# Designing a nanobody against an HPr-family phosphocarrier

The target is an HPr-family phosphocarrier from Desulfobulbus.

Target sequence: MKTCACDLVVGNRRGVHSRVATRLAGIAAEFGVVLSISRADETVDCSSILDVLALALVEGTNLTLRADGDRAEGALQAALVLLTSQDDS

Starting nanobody, numbered sequentially along the chain: QVQLQESGGGLVQPGGSLRLSCAASGRTFSDYAMGWFRQAPGKGREFVASISANGGFTDYTDSVKGRFTISRDNAKNTMYLQMNNLKPEDTATYYCARGRRWYVSSDESSYDHWGQGTQVTVSS

This is the structural model for those sequences.
């Protein structure tokens, strides 16, 4: 069982809103990993879109991203790109 | 290129403490996550702890949580492993290793440079 984790800063101008949270859950499902977000003393499983939204992650928020599973590195990389993208298109 | 050298191993009684150090050469130490692995006789090398490049995130294998603390001093190009409440099962050769730039990993294959190892023996 592989575990990979990193720190990041939320880059999206609108924060981690419902579309981003949905894509994050999709990454966890696609890679077959447990994907978790932590800030301060809160950790949520990214398979729960509502739990992710409840964190109210805004642009500039520092968080830790963790993936557990055989494809953890790929999942972490995909989630990192998603969360650090400005997505101001 | 980077060279890694562990120190601080030794013989200690159960319940004792040791602090391992890993000195890194080169100018890019602060760019990389680092890890500690250990290998007992007749066993494969196993993950012990990892630390992010800036020291802000750490991870540990379950059997050492609450007893071991990984840290780093990027100004001194040095990583540490504080080992408290040592048990006979902690007996192993301990290796420091350089990982990836932006994430920590428990997977040995994510580490590209390894030290020579330092022996830790916990015996009554």
């Amino acid at each position: 069982m592989k575990t990979c984790a990193c720190d990041l800063v939320v880059g999206n101008r609108r924060g981690v809103h419902s579309r981003v949270a949905t894509r994050l859950a999709g990454i966890a499902a696609e890679f077959g990993v447990v994907l978790s977000i932590s800030r301060a003393d809160e950790t949520v499983d990214c398979s729960s879109i509502l739990d992710v939204l409840a964190l109210a992650l805004v642009e500039g928020t520092n968080l830790t991203l963790r993936a557990d599973g055989d494809r953890a590195e790929g999942a972490l990389q995909a989630a990192l790109v998603l969360l650090t993208s400005q997505d101001d298109s | 290129q980077v060279q890694l050298q562990e120190s601080g191993g030794g013989l200690v009684q159960p319940g004792g403490s040791l602090r391992l150090s890993c000195a890194a050469s080169g100018r890019t130490f602060s760019d990389y996550a680092m890890g500690w692995f250990r290998q007992a006789p007749g066993k494969g090398r196993e993950f012990v702890a990892s630390i992010s490049a800036n020291g802000g995130f750490t991870d540990y294998t379950d059997s050492v949580k609450g007893r071991f603390t990984i840290s780093r001093d990027n100004a001194k190009n040095t990583m540490y492993l504080q080992m408290n409440n040592l048990k006979p099962e902690d007996t192993a050769t301990y290796y420091c290793a350089r990982g990836r730039r932006w994430y920590v990993s428990s997977d040995e294959s994510s580490y590209d440079h390894w030290g020579q190892g330092t022996q830790v023996t916990v015996s009554s």

All structures and binding outcomes here are computed, and none has been checked by experiment.

## Trial 1: Ser106Arg and Asp107Asn

In the binder's CDR3, Ser106 hydrogen-bonds to the backbone of target Thr3, and Asp107 forms a salt bridge with target Lys2. The predicted change in binding is a large decrease, so the starting design remains the template.

No reliable complex emerges. Removing a negative charge and adding a positive one near Lys2 probably both hurt.

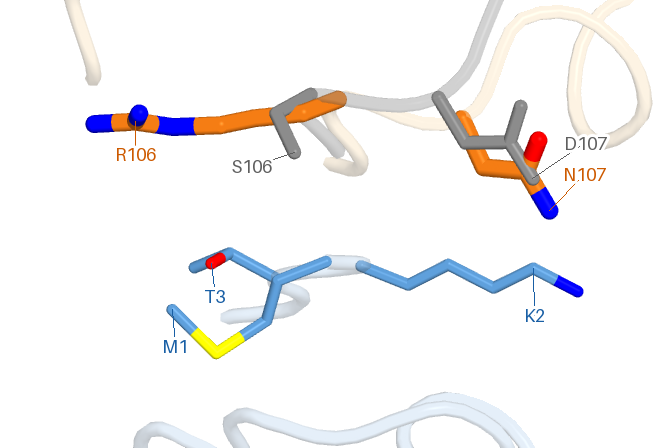
Ser106Arg and Asp107Asn beside target Lys2 and Thr3, with old side chains gray, new ones orange and target residues blue. Here and below, any dashes link polar atoms that lie close in one sampled model; the text counts only contacts that most of the models share.

## Trial 2: Ser52Lys and Ser105Arg

Binder Ser52, in CDR2, has no stable target contact, while Ser105 only grazes target Thr3 and Cys4. With these replacements, the nanobody becomes a much weaker predicted binder, and the template stays.

The docking is uncertain. One or both sites may lack room for a long, charged side chain.

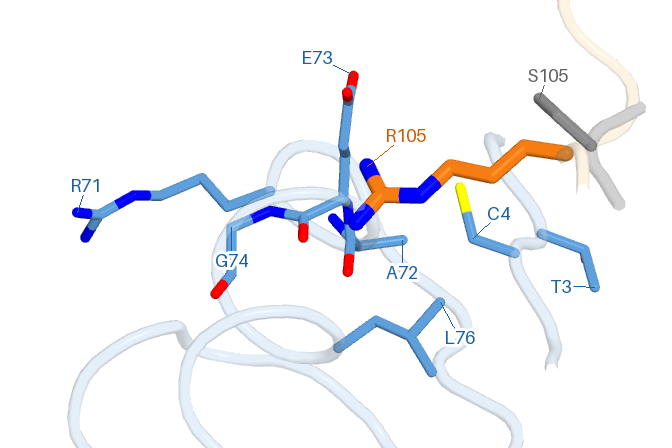
Ser105Arg, overlaid on the template's pose, near target Thr3, Cys4 and Glu73.

## Trial 3: Gly56Ser and Asp59Leu

In CDR2, Gly56 brushes target Asp7, and Asp59 forms a salt bridge with target Arg66. Relative to the template, the pair seems to strongly favor complex formation in the model, and this variant becomes the template.

Ser56 hydrogen-bonds to Asp7, and Leu59 packs against target Thr3. Together these plausibly outweigh the lost salt bridge, though their shares cannot be separated.

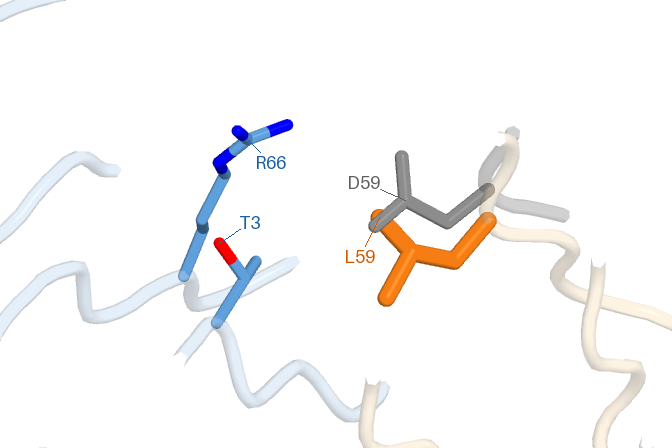
Asp59Leu with target Thr3 and Arg66.

## Trial 4: Leu59Tyr and Val104Met

Binder Leu59 rests on target Thr3, and Val104 both packs on target Ala5 and hydrogen-bonds to it, backbone to backbone. The modelled interaction loses much of its strength, so the template is kept.

No dependable pose is found. Both new side chains are larger and may crowd the target's strand, upsetting the backbone pairing.

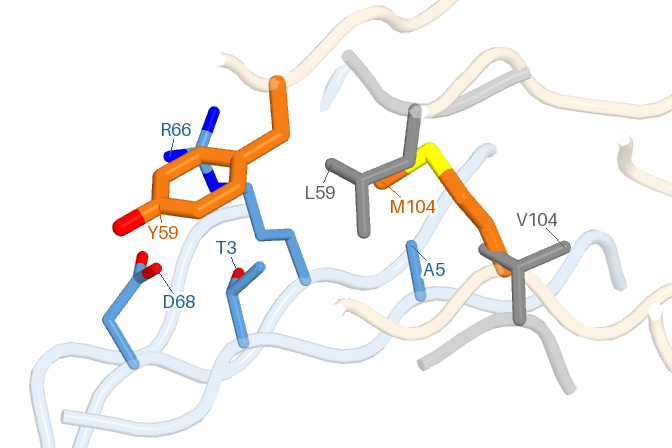
Val104Met and Leu59Tyr near target Thr3, Ala5 and Arg66.

## Trial 5: Phe57His and Ser106Tyr

Binder Phe57 lies against target Ala5 and Thr64, while Ser106 pairs with the backbone of target Thr3. Predicted binding drops sharply, and both replacements are discarded.

The model cannot place this variant with confidence. Histidine may be too polar for the Ala5 patch, or tyrosine too bulky beside Thr3.

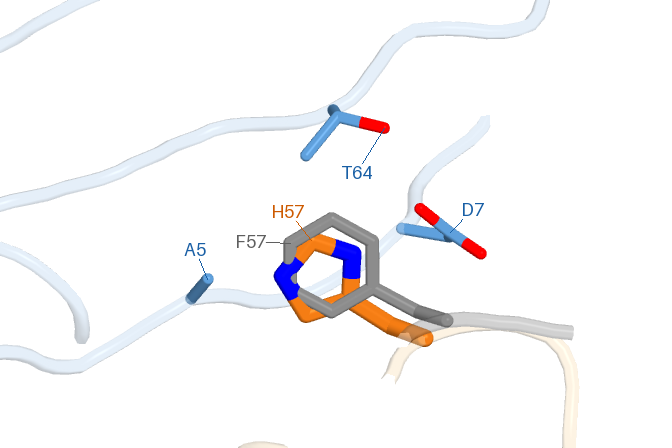
Phe57His near target Ala5, Asp7 and Thr64.

## Trial 6: Phe57Pro and Ser106Asp

The same binder residues change, Phe57 over target Ala5 and Thr64, and Ser106 alongside target Thr3. The nanobody becomes a tighter predicted binder and takes over as the template.

Pro57 keeps the old contacts and adds target Cys6 and Asp7. Asp106 retains the Thr3 hydrogen bonds and packs against target Lys2 and Thr3. A compact ring may sit closer to the strand, and an acid should suit the nearby lysine, although no new salt bridge appears.

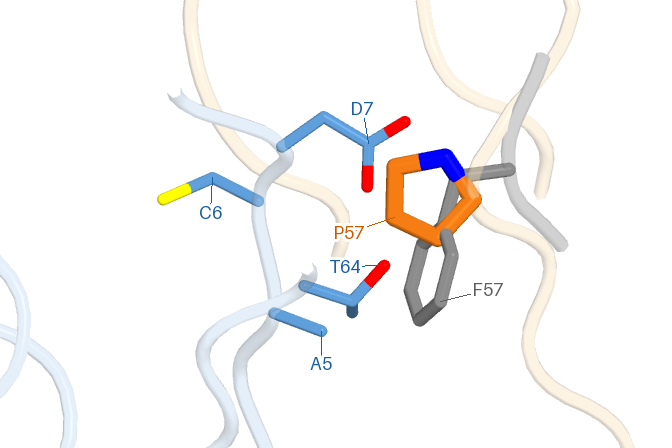
Phe57Pro with target Ala5, Cys6, Asp7 and Thr64.

## Trial 7: Pro57Leu and Leu59Phe

Binder Pro57 covers target Ala5, Cys6, Asp7 and Thr64, and Leu59 touches target Thr3. In the model, these replacements seem to disfavor complex formation, so the template stands.

Phe59 keeps Thr3 and reaches target Arg66, but Leu57 loses Asp7. Proline's shape or rigidity may matter more than added hydrophobic bulk.

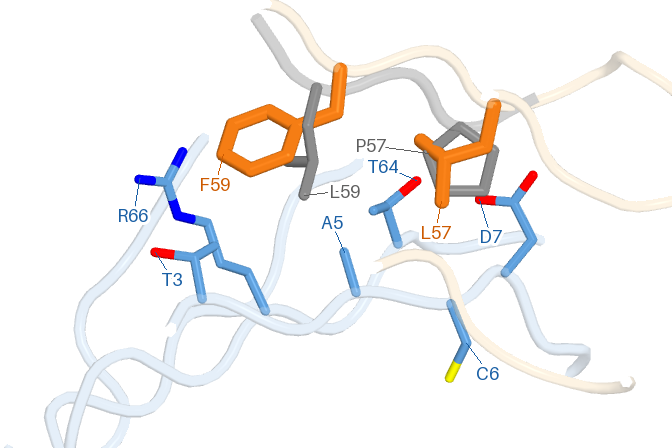
Pro57Leu and Leu59Phe with target Thr3, Ala5, Asp7 and Arg66.

## Trial 8: Pro57His and Tyr103Glu

Binder Pro57 sits on the target's Ala5 to Asp7 stretch, and Tyr103 packs against target Cys4, Glu73 and Leu76. The computed interaction is far weaker than the template's, and the variant is dropped.

No trustworthy pose results. Glutamate would remove aromatic packing and put a negative charge near Glu73, though His57 may also contribute.

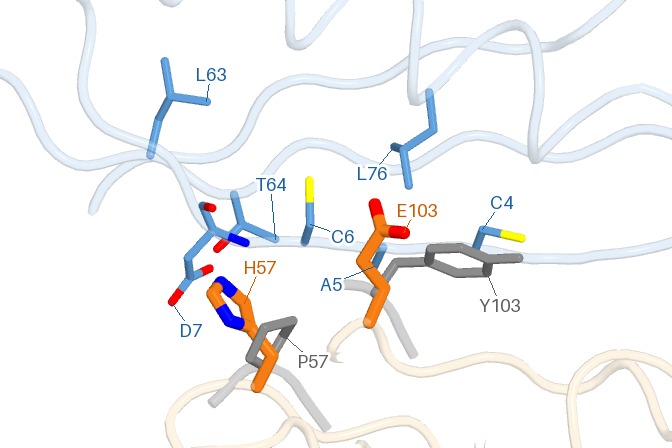
Tyr103Glu and Pro57His, overlaid on the template's pose, near target Cys4, Ala5, Asp7 and Leu76.

## Trial 9: Tyr103Lys and Asp107Asn

Binder Tyr103 contacts target Cys4, Glu73 and Leu76. Asp107 bridges to target Lys2 but also lies near the like-charged Glu73. The prediction is a large decrease in binding, leaving the template in place.

Lys103 forms a salt bridge with Glu73 but loses Cys4, Asn107 hardly reaches Lys2, and binder Ser110 loses its hydrogen bond to Glu73. The new charge pair apparently cannot repay these losses.

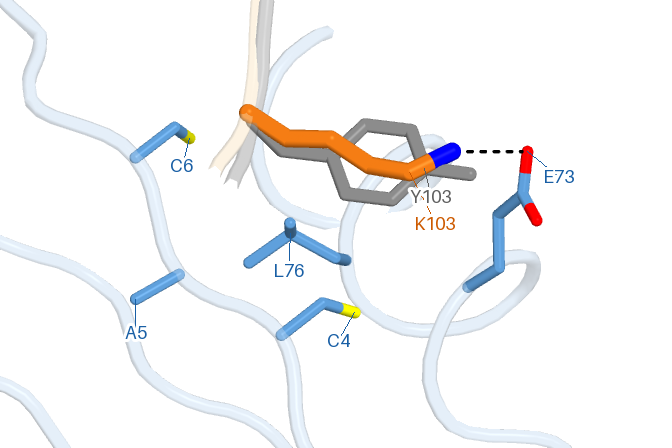
Tyr103Lys with target Cys4, Glu73 and Leu76.

## Trial 10: Pro57Ile and Ser105Trp

Binder Pro57 packs on target Ala5 through Asp7 and Thr64, while Ser105 skims target Thr3, Cys4 and Glu73. The nanobody is expected to become a much weaker binder, so neither replacement is kept.

Its placement is unresolved. As with arginine in trial 2, a large residue at 105 may not fit, but losing the proline is another possible cause.

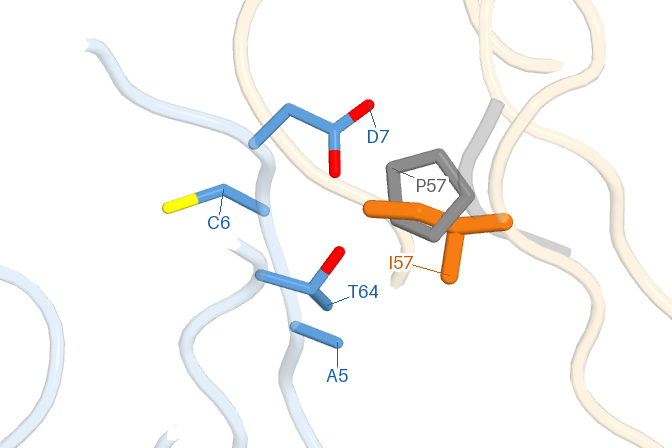
Pro57Ile near target Ala5, Cys6, Asp7 and Thr64.

## Trial 11: Ser56Ala and Trp102Asn

Binder Ser56 hydrogen-bonds to target Asp7, and Trp102 packs on target Cys6, Leu76, Gln77 and Leu80. Predicted complex formation seems essentially unaffected, and the template is retained.

Ala56 only brushes Asp7, and Asn102 makes no lasting contact. However, binder Tyr103 gains packing on Cys6 and hydrogen bonds to target Glu73 and Gln77, while Asp107 is no longer close to Glu73. This rearrangement may offset the losses.

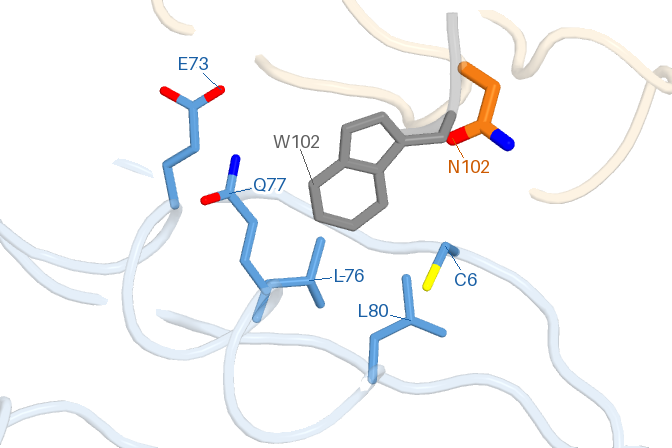
Trp102Asn near target Cys6, Leu76, Gln77 and Leu80.

## Trial 12: Trp102Phe and Asp106Gln

Binder Trp102 spans target Cys6 and the helix around Leu80, while Asp106 lies against target Lys2 and Thr3. The modelled interaction loses a great deal of strength, and the template stays.

Phe102 just grazes Cys6. Gln106 keeps the backbone pairing but loses Lys2 and one hydrogen bond to Thr3. New bonds from binder Arg100 and Tyr103 to target Glu73 apparently do not compensate.

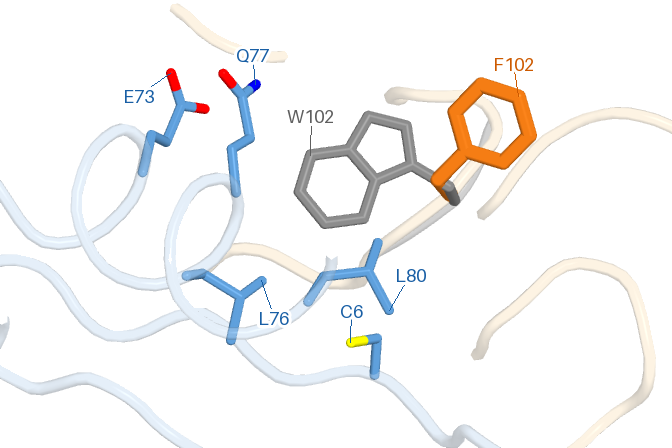
Trp102Phe near target Cys6, Leu76, Gln77 and Leu80.

## Trial 13: Pro57Arg and Tyr103Phe

Binder Pro57 touches target Ala5, Cys6, Asp7 and Thr64, and Tyr103 touches target Cys4, Glu73 and Leu76. Computed binding falls steeply, so the variant is set aside.

Arg57 gains a salt bridge with Asp7 and a hydrogen bond to Thr64 but leaves Ala5 and Cys6. Phe103 adds Cys6, yet binder Trp102 loses target Cys6, Leu76 and Gln77. The lost packing probably outweighs the polar gains.

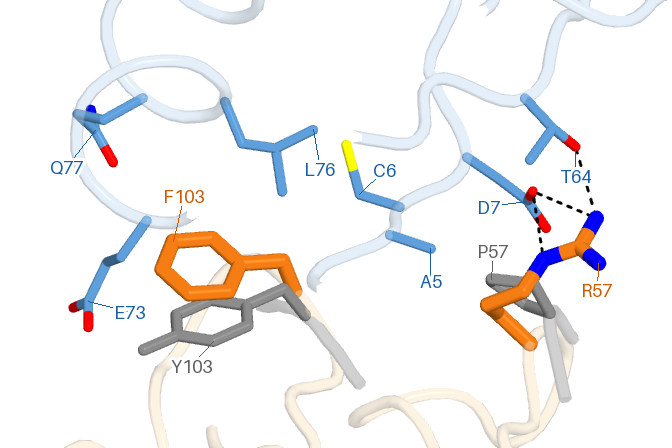
Tyr103Phe and Pro57Arg with target Cys6, Asp7, Thr64 and Leu76.

## Trial 14: Val104Leu and Asp107Glu

Binder Val104 packs on target Ala5 and pairs with its backbone, while Asp107 forms the salt bridge with target Lys2. The result is a far weaker predicted binder, and the template is unchanged.

Leu104 keeps the backbone bond but loses the packing, and Glu107 touches Lys2 without a salt bridge. Each side chain is only one carbon larger, suggesting that exact geometry matters here.

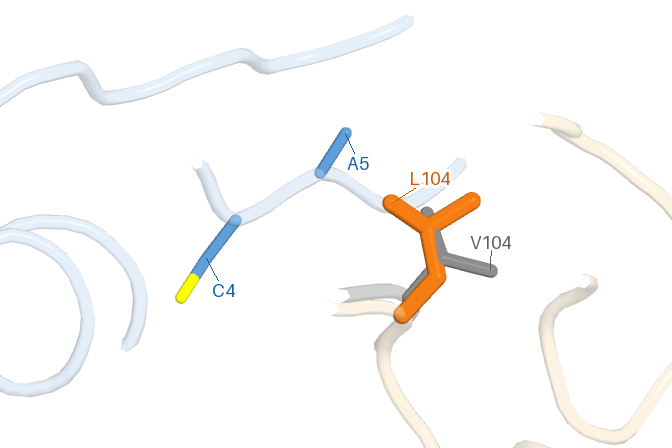
Val104Leu beside target Cys4 and Ala5.

## Trial 15: Val104Ala and Ser105Trp

Binder Val104 sits against target Ala5, and Ser105 lightly touches target Thr3, Cys4 and Glu73. The pair seems to strongly disfavor the modelled complex and is not carried forward.

No convincing pose appears. Alanine offers less packing and weaker strand preference than valine, and tryptophan may crowd the interface.

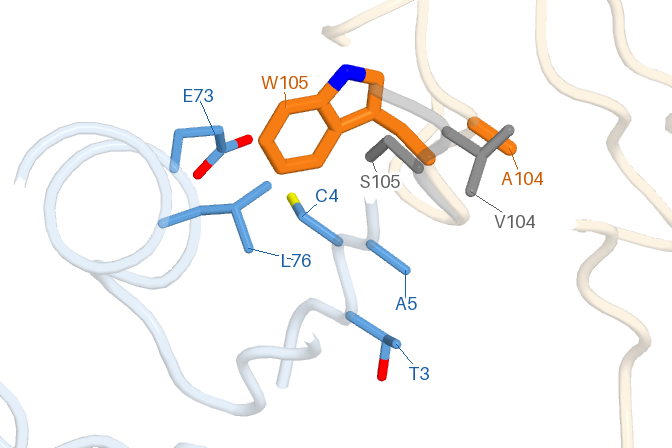
Ser105Trp and Val104Ala, overlaid on the template's pose, near target Thr3, Cys4, Ala5 and Glu73.

## Trial 16: Arg101Trp and Trp102Phe

Binder Arg101 has no persistent target contact, while Trp102 packs on target Cys6, Leu76, Gln77 and Leu80. The predicted interaction gains strength, and this variant becomes the template.

Trp101 hydrogen-bonds to target Glu73, and Phe102 packs on Cys6 and Leu80. Binder Tyr103 gains Cys6 and hydrogen bonds to Glu73 and Gln77, and Asp107 is no longer near Glu73. A smaller residue at 102 may let Tyr103 settle in, as in trial 11, but trial 12 suggests that Phe102 does not guarantee a gain.

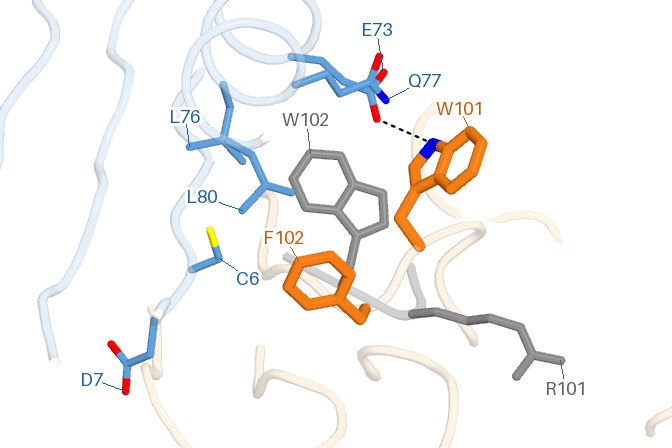
Trp102Phe and Arg101Trp with target Cys6, Glu73, Gln77 and Leu80.

## What this target wants from a binder

The best design comes from trial 16 and carries Gly56Ser, Phe57Pro, Asp59Leu, Arg101Trp, Trp102Phe and Ser106Asp. Its interface is confidently modelled, and its predicted binding is far better than the starting design's.

Final sequence: QVQLQESGGGLVQPGGSLRLSCAASGRTFSDYAMGWFRQAPGKGREFVASISANGSPTLYTDSVKGRFTISRDNAKNTMYLQMNNLKPEDTATYYCARGRWFYVSDDESSYDHWGQGTQVTVSS

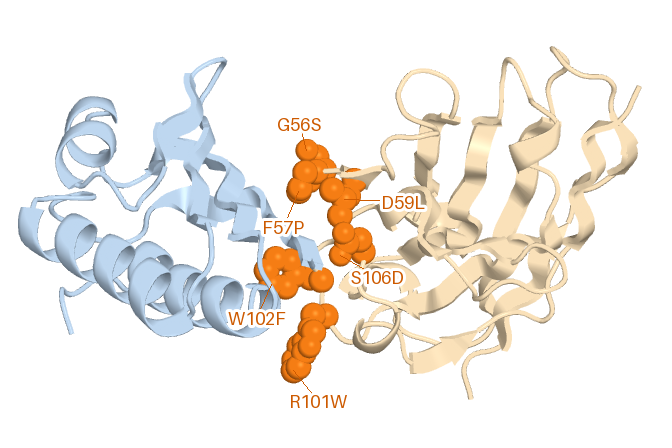
The final complex, with the target pale blue, the binder pale orange and side chains that differ from the start as orange spheres.

The predictions favor a binder that pairs with the target's Lys2 to Asp7 strand and packs against the neighboring helix. Every trial changes two residues, so individual preferences remain inferences.

Along the strand, they favor binder Val104 and Asp106 pairing with the backbones of target Ala5 and Thr3, a small Ser105 between them, and Asp107 bridging to target Lys2. In CDR2, they favor compact Pro57 over target Ala5 to Asp7 and hydrophobic Leu59 on target Thr3. Ser56 supplies a hydrogen bond to target Asp7, though it may be dispensable.

Toward the helix, they favor aromatics. Binder Tyr103 packs between target Cys4, Cys6 and Leu76 and hydrogen-bonds to Glu73 and Gln77, Trp101 also bonds to Glu73, and Phe102 covers Cys6 and Leu80. Position 102 looks the most dependent on context.

The predictions argue against bulk at binder position 105, resizing Val104, replacing Pro57, Tyr103 or Asp107, and giving up close packing to gain a salt bridge.